Design review of a nanobody against a Clostridium DUF2922 protein

This site on the DUF2922 domain-containing protein from Clostridium poses a mixed chemical problem. A helix presents acidic and amide side chains among hydrophobic ones, and a nearby strand offers backbone hydrogen-bonding groups and another carboxylate. A binder has to cover the nonpolar surface while supplying partners for the polar groups it shields from water. All structures and binding effects described here come from computational prediction, not from laboratory measurement.

Target sequence: MSKLLVMNFITNKGKKMNIKVKDIKPDIEEETVAEVMNAIIDKNVFLSAAGKPVEIASAQVVETTVTDIDV

Starting nanobody sequence: EVQLVESGGGLVQPGGSLRLSCAASGRLFPIYSVGWFRQAPGKGRELVASIRLVTGSTYYPDSVEGRFTISRDNAKRMVYLQMNSLRAEDTAVYYCAASLGTDSPERVRYWGQGTQVTVSS

This is the structural model for those sequences.
């Protein structure tokens, strides 16, 4: 079972962008996510064709489960 | 959602002091910063102080630097504005505001109702 953190931002060009982090801890806290998203804005190290992130929009943890079916 | 409620406004003489409080309720993620804006009659809203909730870093424009101090108590979900050496030009409605990004009016997502501050003899 793997968990993906998806962090969504609005850029300085008014466009949407996201940053994804694979294999996060299963018990990641909202406060930790807020700290990471703040750092992304402050450090300006994640750039895209849509611009740089300047505003926090949302975040999700996406979980994928694979279950084998005996047939 | 976040709800912001200001208190502590009032009438004060020049040179006096007031402390404004902003109580935040609701879920604070994804708040980036909380600030105080003021609006004098016939003018736009002007940022007078802001504080980053995560880092505690503060900002003040030159017009209030050294006279106003913003602080936070994250455990109580409170942000405070200490206003010293008040002048007549500080008369305005003061708003608590929460932003989701870098400090600018366009990134403010939540406004309080405002509290009147009047500085007069």
């Amino acid at each position: 079972m793997s968990k993906l953190l998806v962090m969504n931002f609005i850029t300085n060009k008014g466009k949407k962008m996201n940053i994804k982090v694979k294999d996060i801890k299963p018990d990641i806290e909202e406060e930790t996510v807020a700290e990471v998203m703040n750092a992304i804005i402050d450090k300006n190290v994640f750039l895209s064709a849509a611009g740089k992130p300047v505003e926090i929009a949302s975040a999700q943890v996406v979980e994928t489960t694979v279950t084998d079916i005996d047939v | 959602e976040v709800q912001l409620v200001e208190s502590g406004g009032g009438l004060v003489q020049p040179g006096g002091s007031l402390r404004l409080s902003c109580a935040a309720s609701g879920r604070l993620f994804p708040i980036y910063s909380v600030g105080w804006f003021r609006q004098a009659p016939g003018k736009g809203r002007e940022l007078v102080a802001s504080i980053r909730l995560v880092t505690g870093s503060t900002y003040y424009p030159d017009s209030v630097e050294g006279r106003f101090t913003i602080s936070r108590d994250n455990a109580k979900r409170m942000v405070y504005l200490q206003m010293n050496s008040l002048r007549a030009e500080d008369t305005a409605v003061y708003y608590c505001a929460a932003s989701l990004g870098t400090d600018s009016p366009e990134r403010v997502r939540y406004w309080g109702q405002g509290t009147q501050v009047t500085v007069s003899s």

Numbering runs sequentially along each chain and follows no antibody scheme. The starting model uses all three binding loops: CDR1 spans the target's helix and strand, CDR2 meets the helix, and CDR3 pairs with the strand's backbone. Each mutant is made from the best design so far and compared with it.

(1) Proline 30 to leucine replaces a CDR1 residue that rests against target Ile56. The mutant's predicted grip on the target is looser than before, and proline stays. No reliable bound arrangement emerges, so contacts cannot explain the loss. Proline's restraint on the backbone may help the loop in this particular sequence.

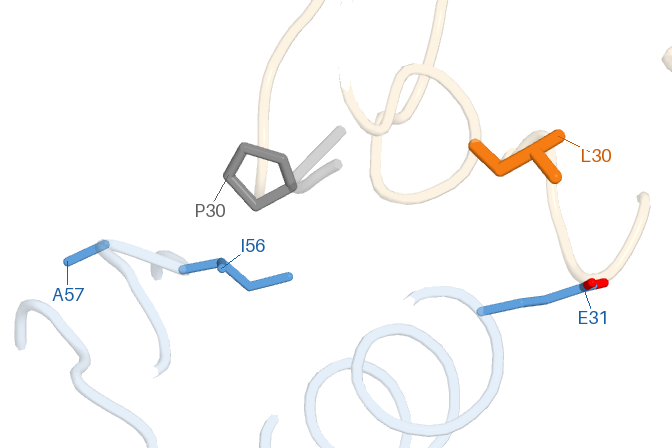
Proline 30 to leucine is overlaid on the earlier design's pose, with the old side chain gray, the new one orange, and target Glu31, Ile56 and Ala57 blue. Only one of the repeated predictions is pictured each time, with dashes for its possible hydrogen bonds; some don't hold up in repeat predictions, and the text doesn't count them.

(2) Leucine 100 to threonine changes a CDR3 residue that lies against target Glu55 and shares a backbone hydrogen bond with target Ile56. For predicted binding, the mutation is beneficial, and it is carried forward. Thr100 keeps both contacts and adds a hydrogen bond to Glu55, while binder Phe29 gains contact with target Ser58. A hydroxyl probably suits the neighboring carboxylate better than a pure hydrocarbon does.

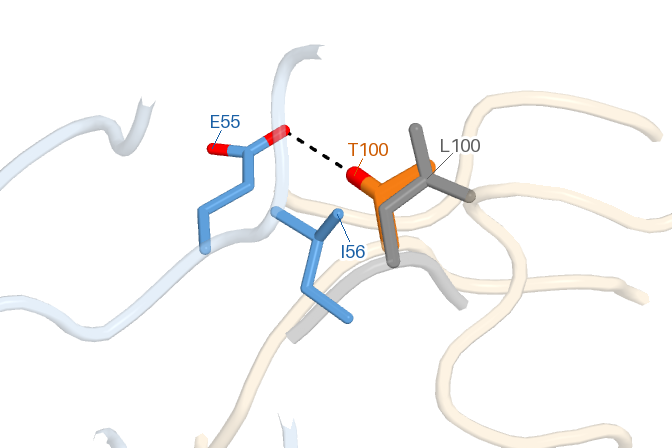
Leucine 100 to threonine is shown with target Glu55 and Ile56.

(3) Threonine 100 to serine removes a methyl group from the residue that hydrogen-bonds to target Glu55 and Ile56. Against the target, this is predicted to make a far worse binder, so threonine remains. The complex cannot be placed with confidence. Since serine also has a hydroxyl, threonine's branch may be needed for packing or for aiming that group.

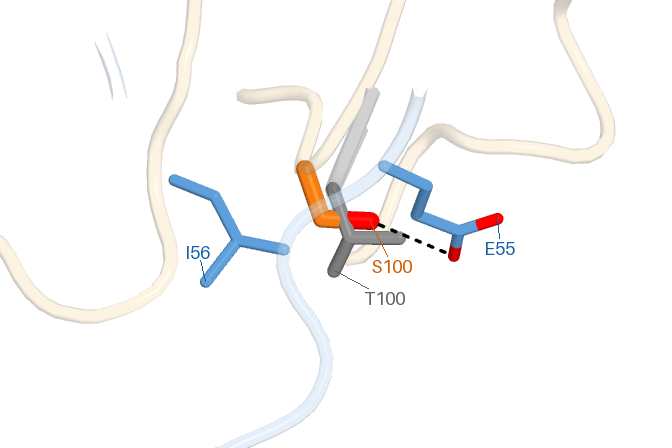
Threonine 100 to serine is shown with target Glu55 and Ile56.

(4) Proline 30 to leucine again replaces the ring resting on target Ile56, now in a binder carrying Thr100. Modeled in this setting, it appears to enhance binding, and the mutant becomes the best design so far. Leu30 only grazes target Ile56 and Ala57, and binder Arg27 loses its salt bridge to target Glu30, so the contacts do not explain the gain. The contrast with the first mutant suggests that the effect depends on the residue at binder position 100.

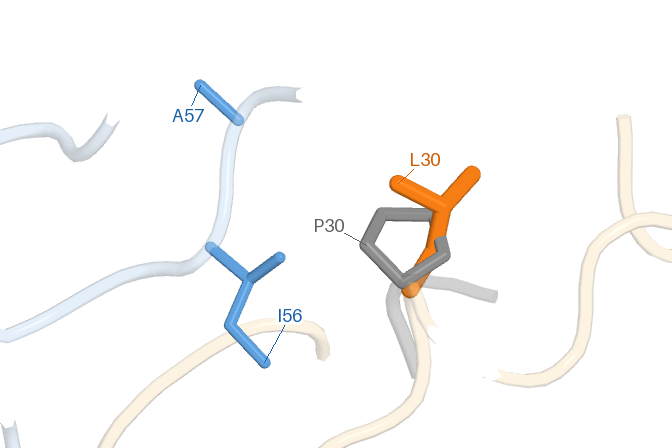
Proline 30 to leucine is shown beside target Ile56 and Ala57.

(5) Valine 54 to arginine, in the binder's CDR2, replaces a side chain nestled against Ala34, Glu35 and Asn38 of the target helix. With it, the nanobody is predicted to bind much less tightly, and valine is kept. The model gives no dependable contacts. Arginine may be too large for this spot, whatever attraction the nearby acids offer.

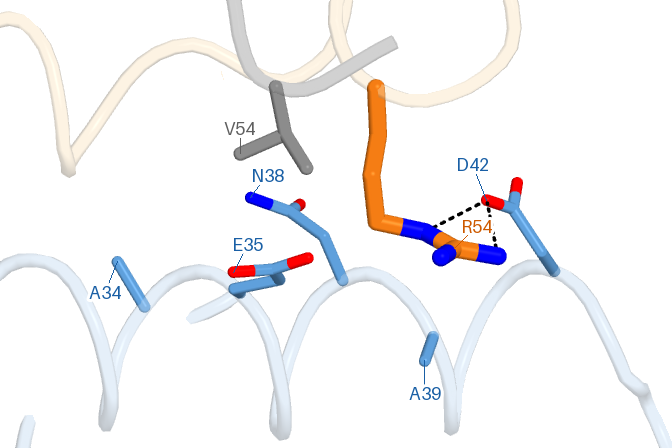
Binder valine 54 to arginine is shown with target Ala34, Glu35, Asn38, Ala39 and Asp42.

(6) Tyrosine 32 to histidine alters a CDR1 residue that covers target Asn38 and Ile41 and hydrogen-bonds to target Asp42. The mutant's computed grip is far looser, and tyrosine stays. Its position on the target is uncertain. Histidine is aromatic and polar too, but it is probably too short to provide the same packing while reaching the aspartate.

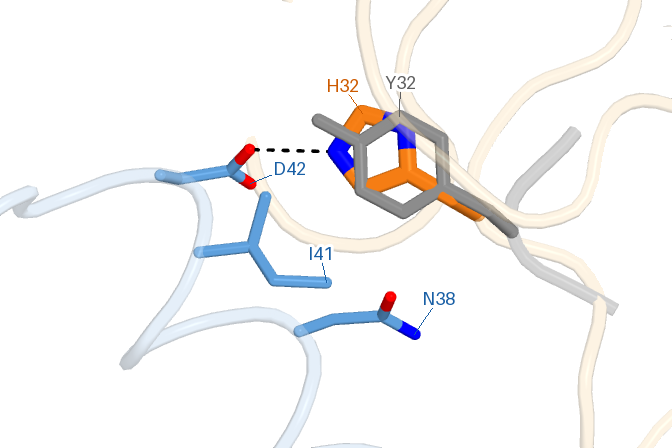
Tyrosine 32 to histidine is shown with target Asn38, Ile41 and Asp42.

(7) Phenylalanine 29 to tyrosine adds a hydroxyl to a CDR1 ring that, in the best design so far, touches target Glu30 and Ala59. The predicted effect on binding is beneficial, and the mutation is retained. Tyr29 lies against target Glu30, Val33, Ala34, Ile56, Ser58 and Ala59. It hydrogen-bonds to the backbone of Ala59, and its own backbone bonds to Glu30. The hydroxyl plausibly anchors the ring where it can cover both helix and strand.

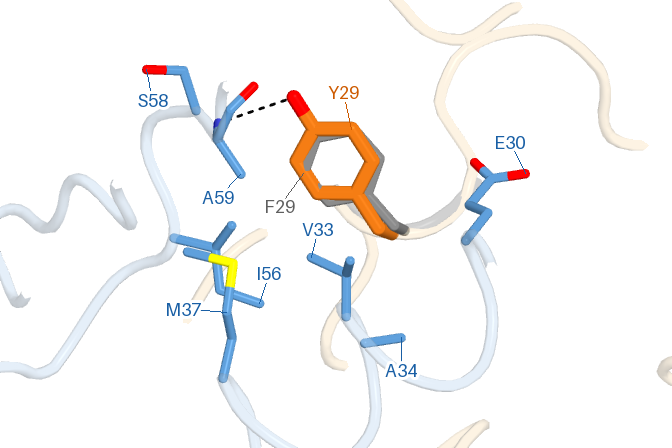
Phenylalanine 29 to tyrosine is shown among target Glu30, Val33, Ala34, Met37, Ile56, Ser58 and Ala59.

(8) Threonine 100 to isoleucine puts a larger, nonpolar side chain on the residue bonded to target Glu55 and Ile56. This is expected to make a much worse binder, and threonine is kept. No trustworthy complex results. Isoleucine preserves the branching but has no hydroxyl to offer Glu55, a likely cost to which its bulk may add.

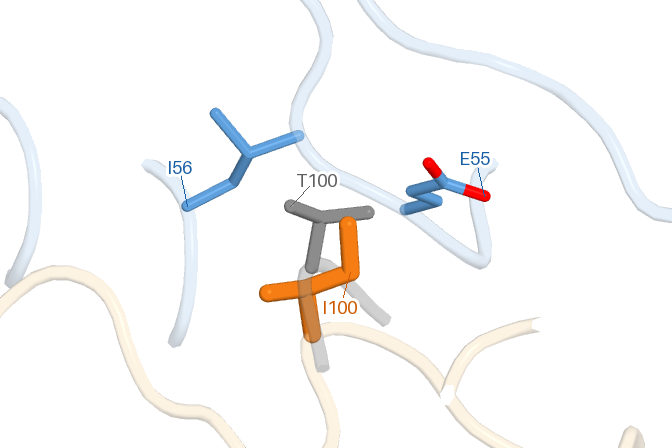
Threonine 100 to isoleucine is shown with target Glu55 and Ile56.

(9) Threonine 55 to isoleucine changes a CDR2 residue that just brushes target Asp42. In the model it appears to leave binding essentially unaffected, and it is not carried forward. Ile55 makes no consistent contact with the target, which suggests that this position is peripheral.

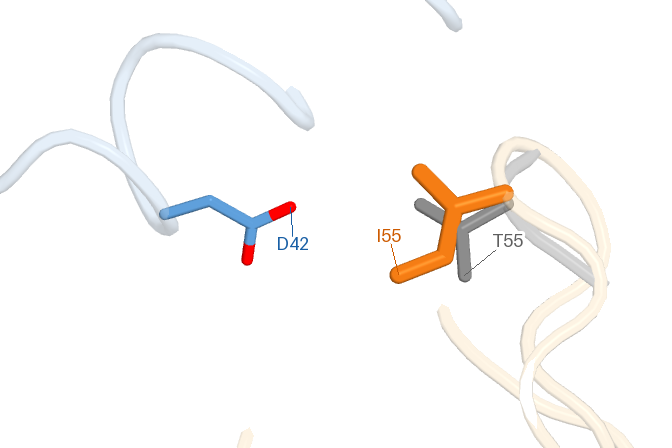
Binder threonine 55 to isoleucine is shown near target Asp42.

(10) Leucine 30 to asparagine places a short amide where the binder lightly touches target Ile56, Ala57 and Ser58. With it, the nanobody is predicted to bind far less tightly, so leucine remains. The binding mode is unresolved, and leucine's faint contacts hardly account for so large a loss. Asparagine might favor a different shape for CDR1.

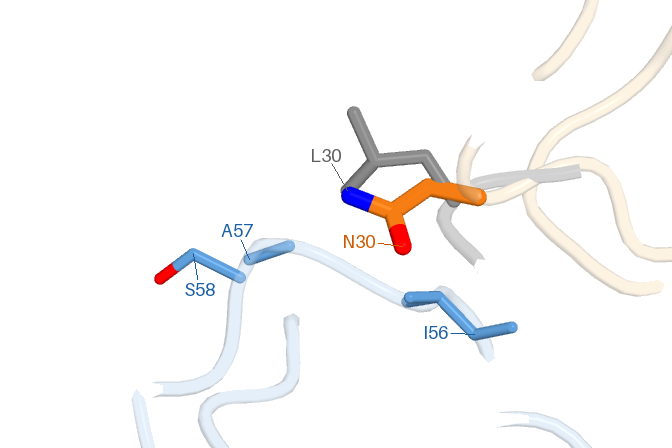
Leucine 30 to asparagine is shown with target Ile56, Ala57 and Ser58.

(11) Glycine 26 to arginine adds a positive side chain at a CDR1 position in marginal contact with target Glu30. The mutant's modeled grip is looser than before, and glycine stays. Arg26 finds no stable partner on the target. Binder Leu30 settles against target Ile56, but binder Leu28 and Tyr29 lose their backbone hydrogen bonds to Glu30, and Tyr29 loses contact with target Val33. Glycine's flexibility may allow the loop shape that those contacts require.

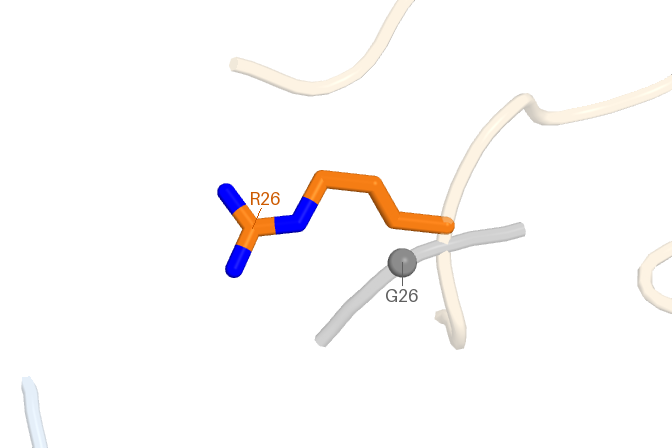
Glycine 26 to arginine is shown with no target residue close enough to draw.

(12) Leucine 30 to arginine puts a long, charged side chain in place of one that skims target Ile56, Ala57 and Ser58. For predicted binding it is severely detrimental, and leucine is retained. There is no reliable complex to inspect. The bulky guanidinium may be hard to accommodate beside these uncharged strand residues.

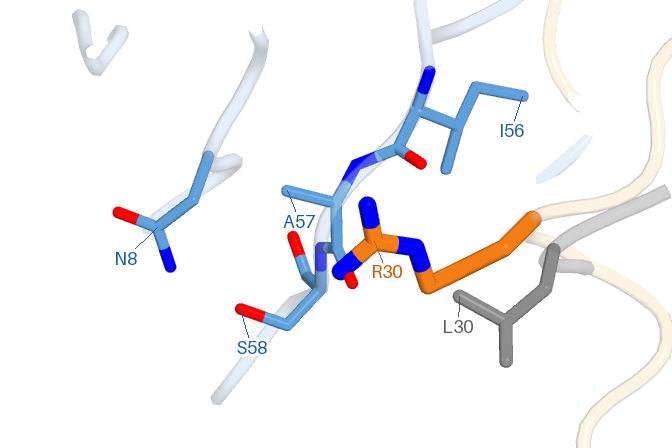
Leucine 30 to arginine is overlaid on the earlier design's pose, with target Asn8, Ile56, Ala57 and Ser58.

(13) Arginine 52 to tyrosine replaces a CDR2 residue that hydrogen-bonds to target Asn38 and forms a salt bridge with target Asp42. The prediction is a far worse binder, so arginine stays. The model does not settle on a bound position. Tyrosine can donate a hydrogen bond but lacks a positive charge, making the lost pairing with Asp42 a likely cause.

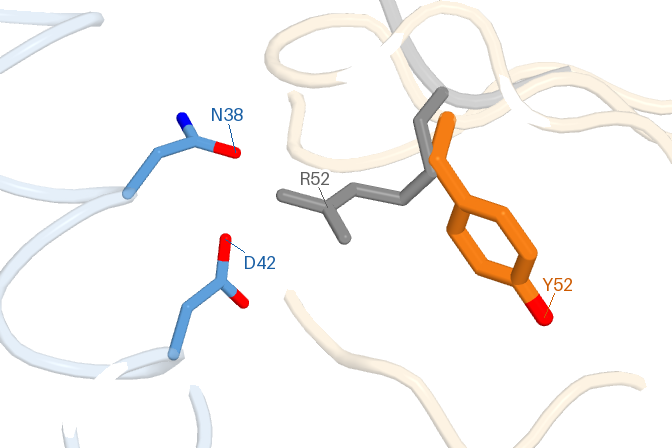
Arginine 52 to tyrosine is overlaid on the earlier design's pose, with target Asn38 and Asp42.

(14) Threonine 100 to valine swaps a hydroxyl for a methyl in the residue bonded to target Glu55 and Ile56. As modeled, it appears to impair binding greatly, and threonine remains. Val100 still lies against Glu55 and keeps the backbone bond to Ile56, but the hydrogen bond to Glu55 is gone. Binder Tyr29 loses its contact with target Ser58 and its bond to target Ala59. Binder Val54 leaves target Ala34, while binder Thr102 gains packing against target Val54. Because valine and threonine are so alike in shape, this is the clearest sign that the hydroxyl matters, perhaps by helping to seat the whole interface.

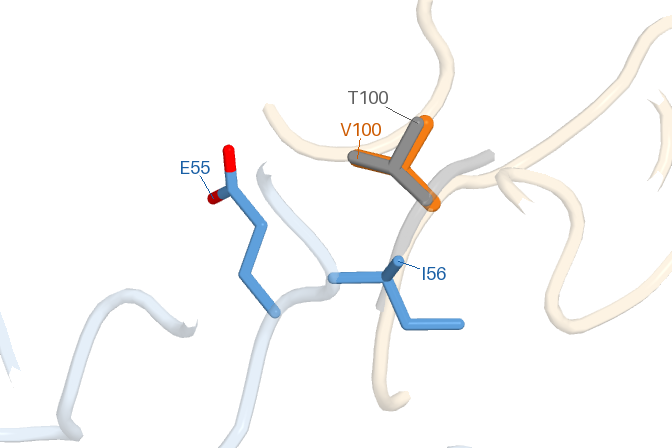
Threonine 100 to valine is shown with target Glu55 and Ile56.

(15) Threonine 102 to isoleucine changes a CDR3 residue whose backbone hydrogen-bonds to that of target Val54. With it, the nanobody is computed to bind much less tightly, and the mutation is dropped. No confident placement emerges, and a backbone contact alone does not explain a side-chain preference. Threonine's smaller size or its polarity may support the loop conformation needed for strand pairing.

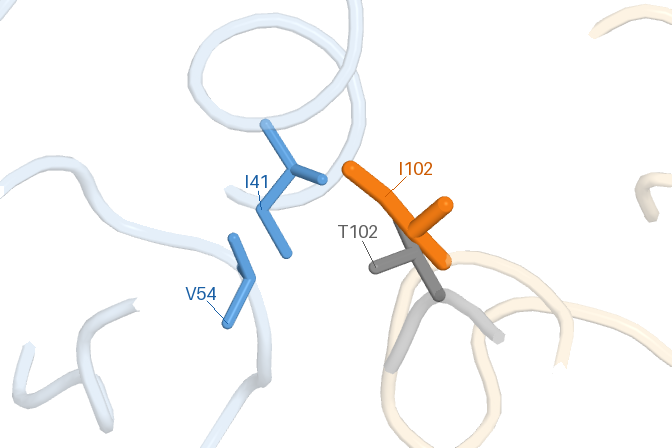
Threonine 102 to isoleucine is shown with target Ile41 and Val54.

(16) Tyrosine 32 to leucine puts an aliphatic side chain where the ring meets target Asn38 and Ile41 and the residue bonds to target Asp42. The predicted grip is far looser than before, and tyrosine is kept. The new contacts cannot be assigned reliably. Together with the histidine result, this suggests that the position needs tyrosine's combination of a broad ring and a far-reaching hydroxyl.

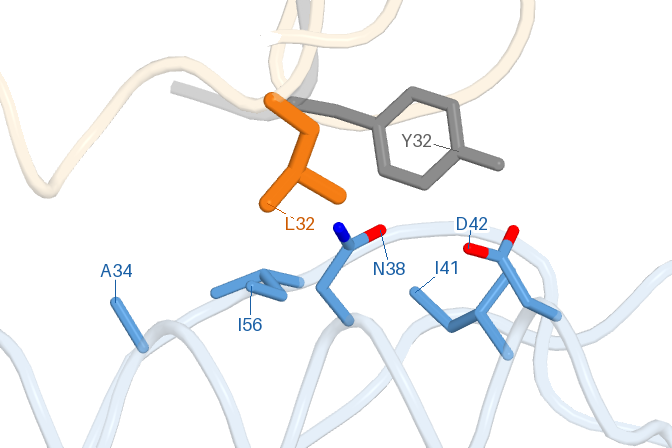
Tyrosine 32 to leucine is shown with target Ala34, Asn38, Ile41, Asp42 and Ile56.

(17) Leucine 30 to glutamine introduces a flexible amide where the binder makes glancing contact with target Ile56, Ala57 and Ser58. For predicted binding it is about neutral, so leucine stays. Gln30 hydrogen-bonds to the backbone of Ala57. Being longer than asparagine and uncharged, unlike arginine, it may fit here and satisfy its amide well enough to break even.

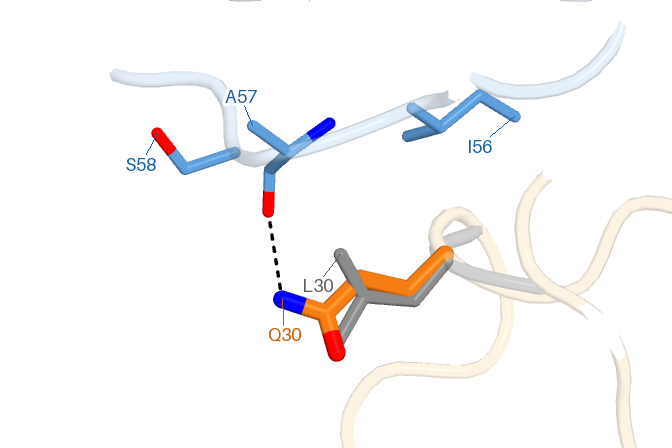
Leucine 30 to glutamine is shown with target Ile56, Ala57 and Ser58.

(18) Tyrosine 29 to aspartate replaces the residue that touches target Glu30, Val33, Ala34, Ile56, Ser58 and Ala59 and hydrogen-bonds to Glu30 and Ala59. Against the target, it is predicted to make a far worse binder, and tyrosine remains. The model offers no dependable complex. A short carboxylate probably leaves the nonpolar patch uncovered and may also be repelled by Glu30.

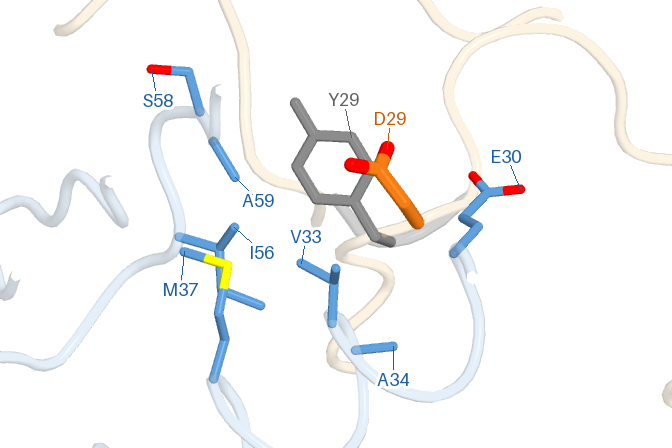
Tyrosine 29 to aspartate is overlaid on the earlier design's pose, with target Glu30, Val33, Ala34, Met37, Ile56, Ser58 and Ala59.

The best design overall is mutant 7, which combines leucine 100 to threonine, proline 30 to leucine and phenylalanine 29 to tyrosine. It is predicted to bind far better than the starting nanobody, and its interface is modeled with confidence.

Final sequence: EVQLVESGGGLVQPGGSLRLSCAASGRLYLIYSVGWFRQAPGKGRELVASIRLVTGSTYYPDSVEGRFTISRDNAKRMVYLQMNSLRAEDTAVYYCAASTGTDSPERVRYWGQGTQVTVSS

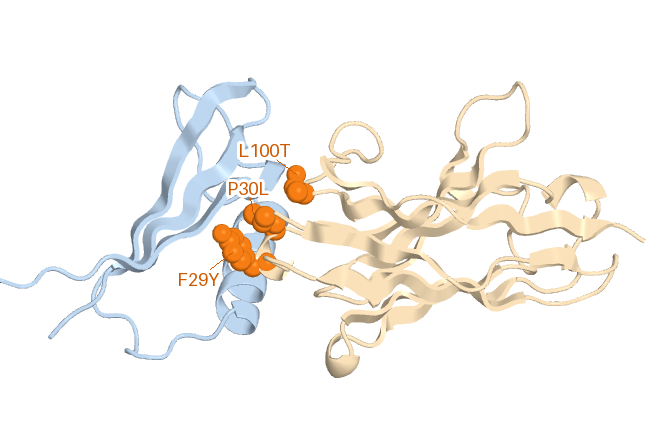
The whole final complex is shown with the target pale blue, the binder pale orange, and the side chains that differ from the start as orange spheres.

Along the target strand, the predictions favor backbone pairing through binder Thr100 and Thr102. Position 100 appears to need both a branch and a hydroxyl next to target Glu55, since leucine, serine, isoleucine and valine all fare worse. Binder Arg107 and Arg109 also form salt bridges with Glu55 in the final model, although no mutant tests their contribution.

Between strand and helix, the predictions favor tyrosine at binder position 29, with a ring to cover the nonpolar patch and a hydroxyl to reach the backbone of target Ala59. Along the helix, they favor binder Tyr32 and the positively charged Arg52 as partners for target Asn38 and Asp42, with a compact valine at binder position 54. Binder Gly26 seems to help the CDR1 backbone meet target Glu30.

There is some latitude at binder position 55, which accepts isoleucine, and at position 30, where leucine and glutamine do about equally well, though leucine's advantage over proline appears only once Thr100 is present. The predictions argue against asparagine at binder position 30, isoleucine at 102, smaller replacements for either interface tyrosine, and exchanging Arg52 for tyrosine. They also argue against adding arginine simply because the site is acidic, since it weakens modeled binding at binder positions 26, 30 and 54.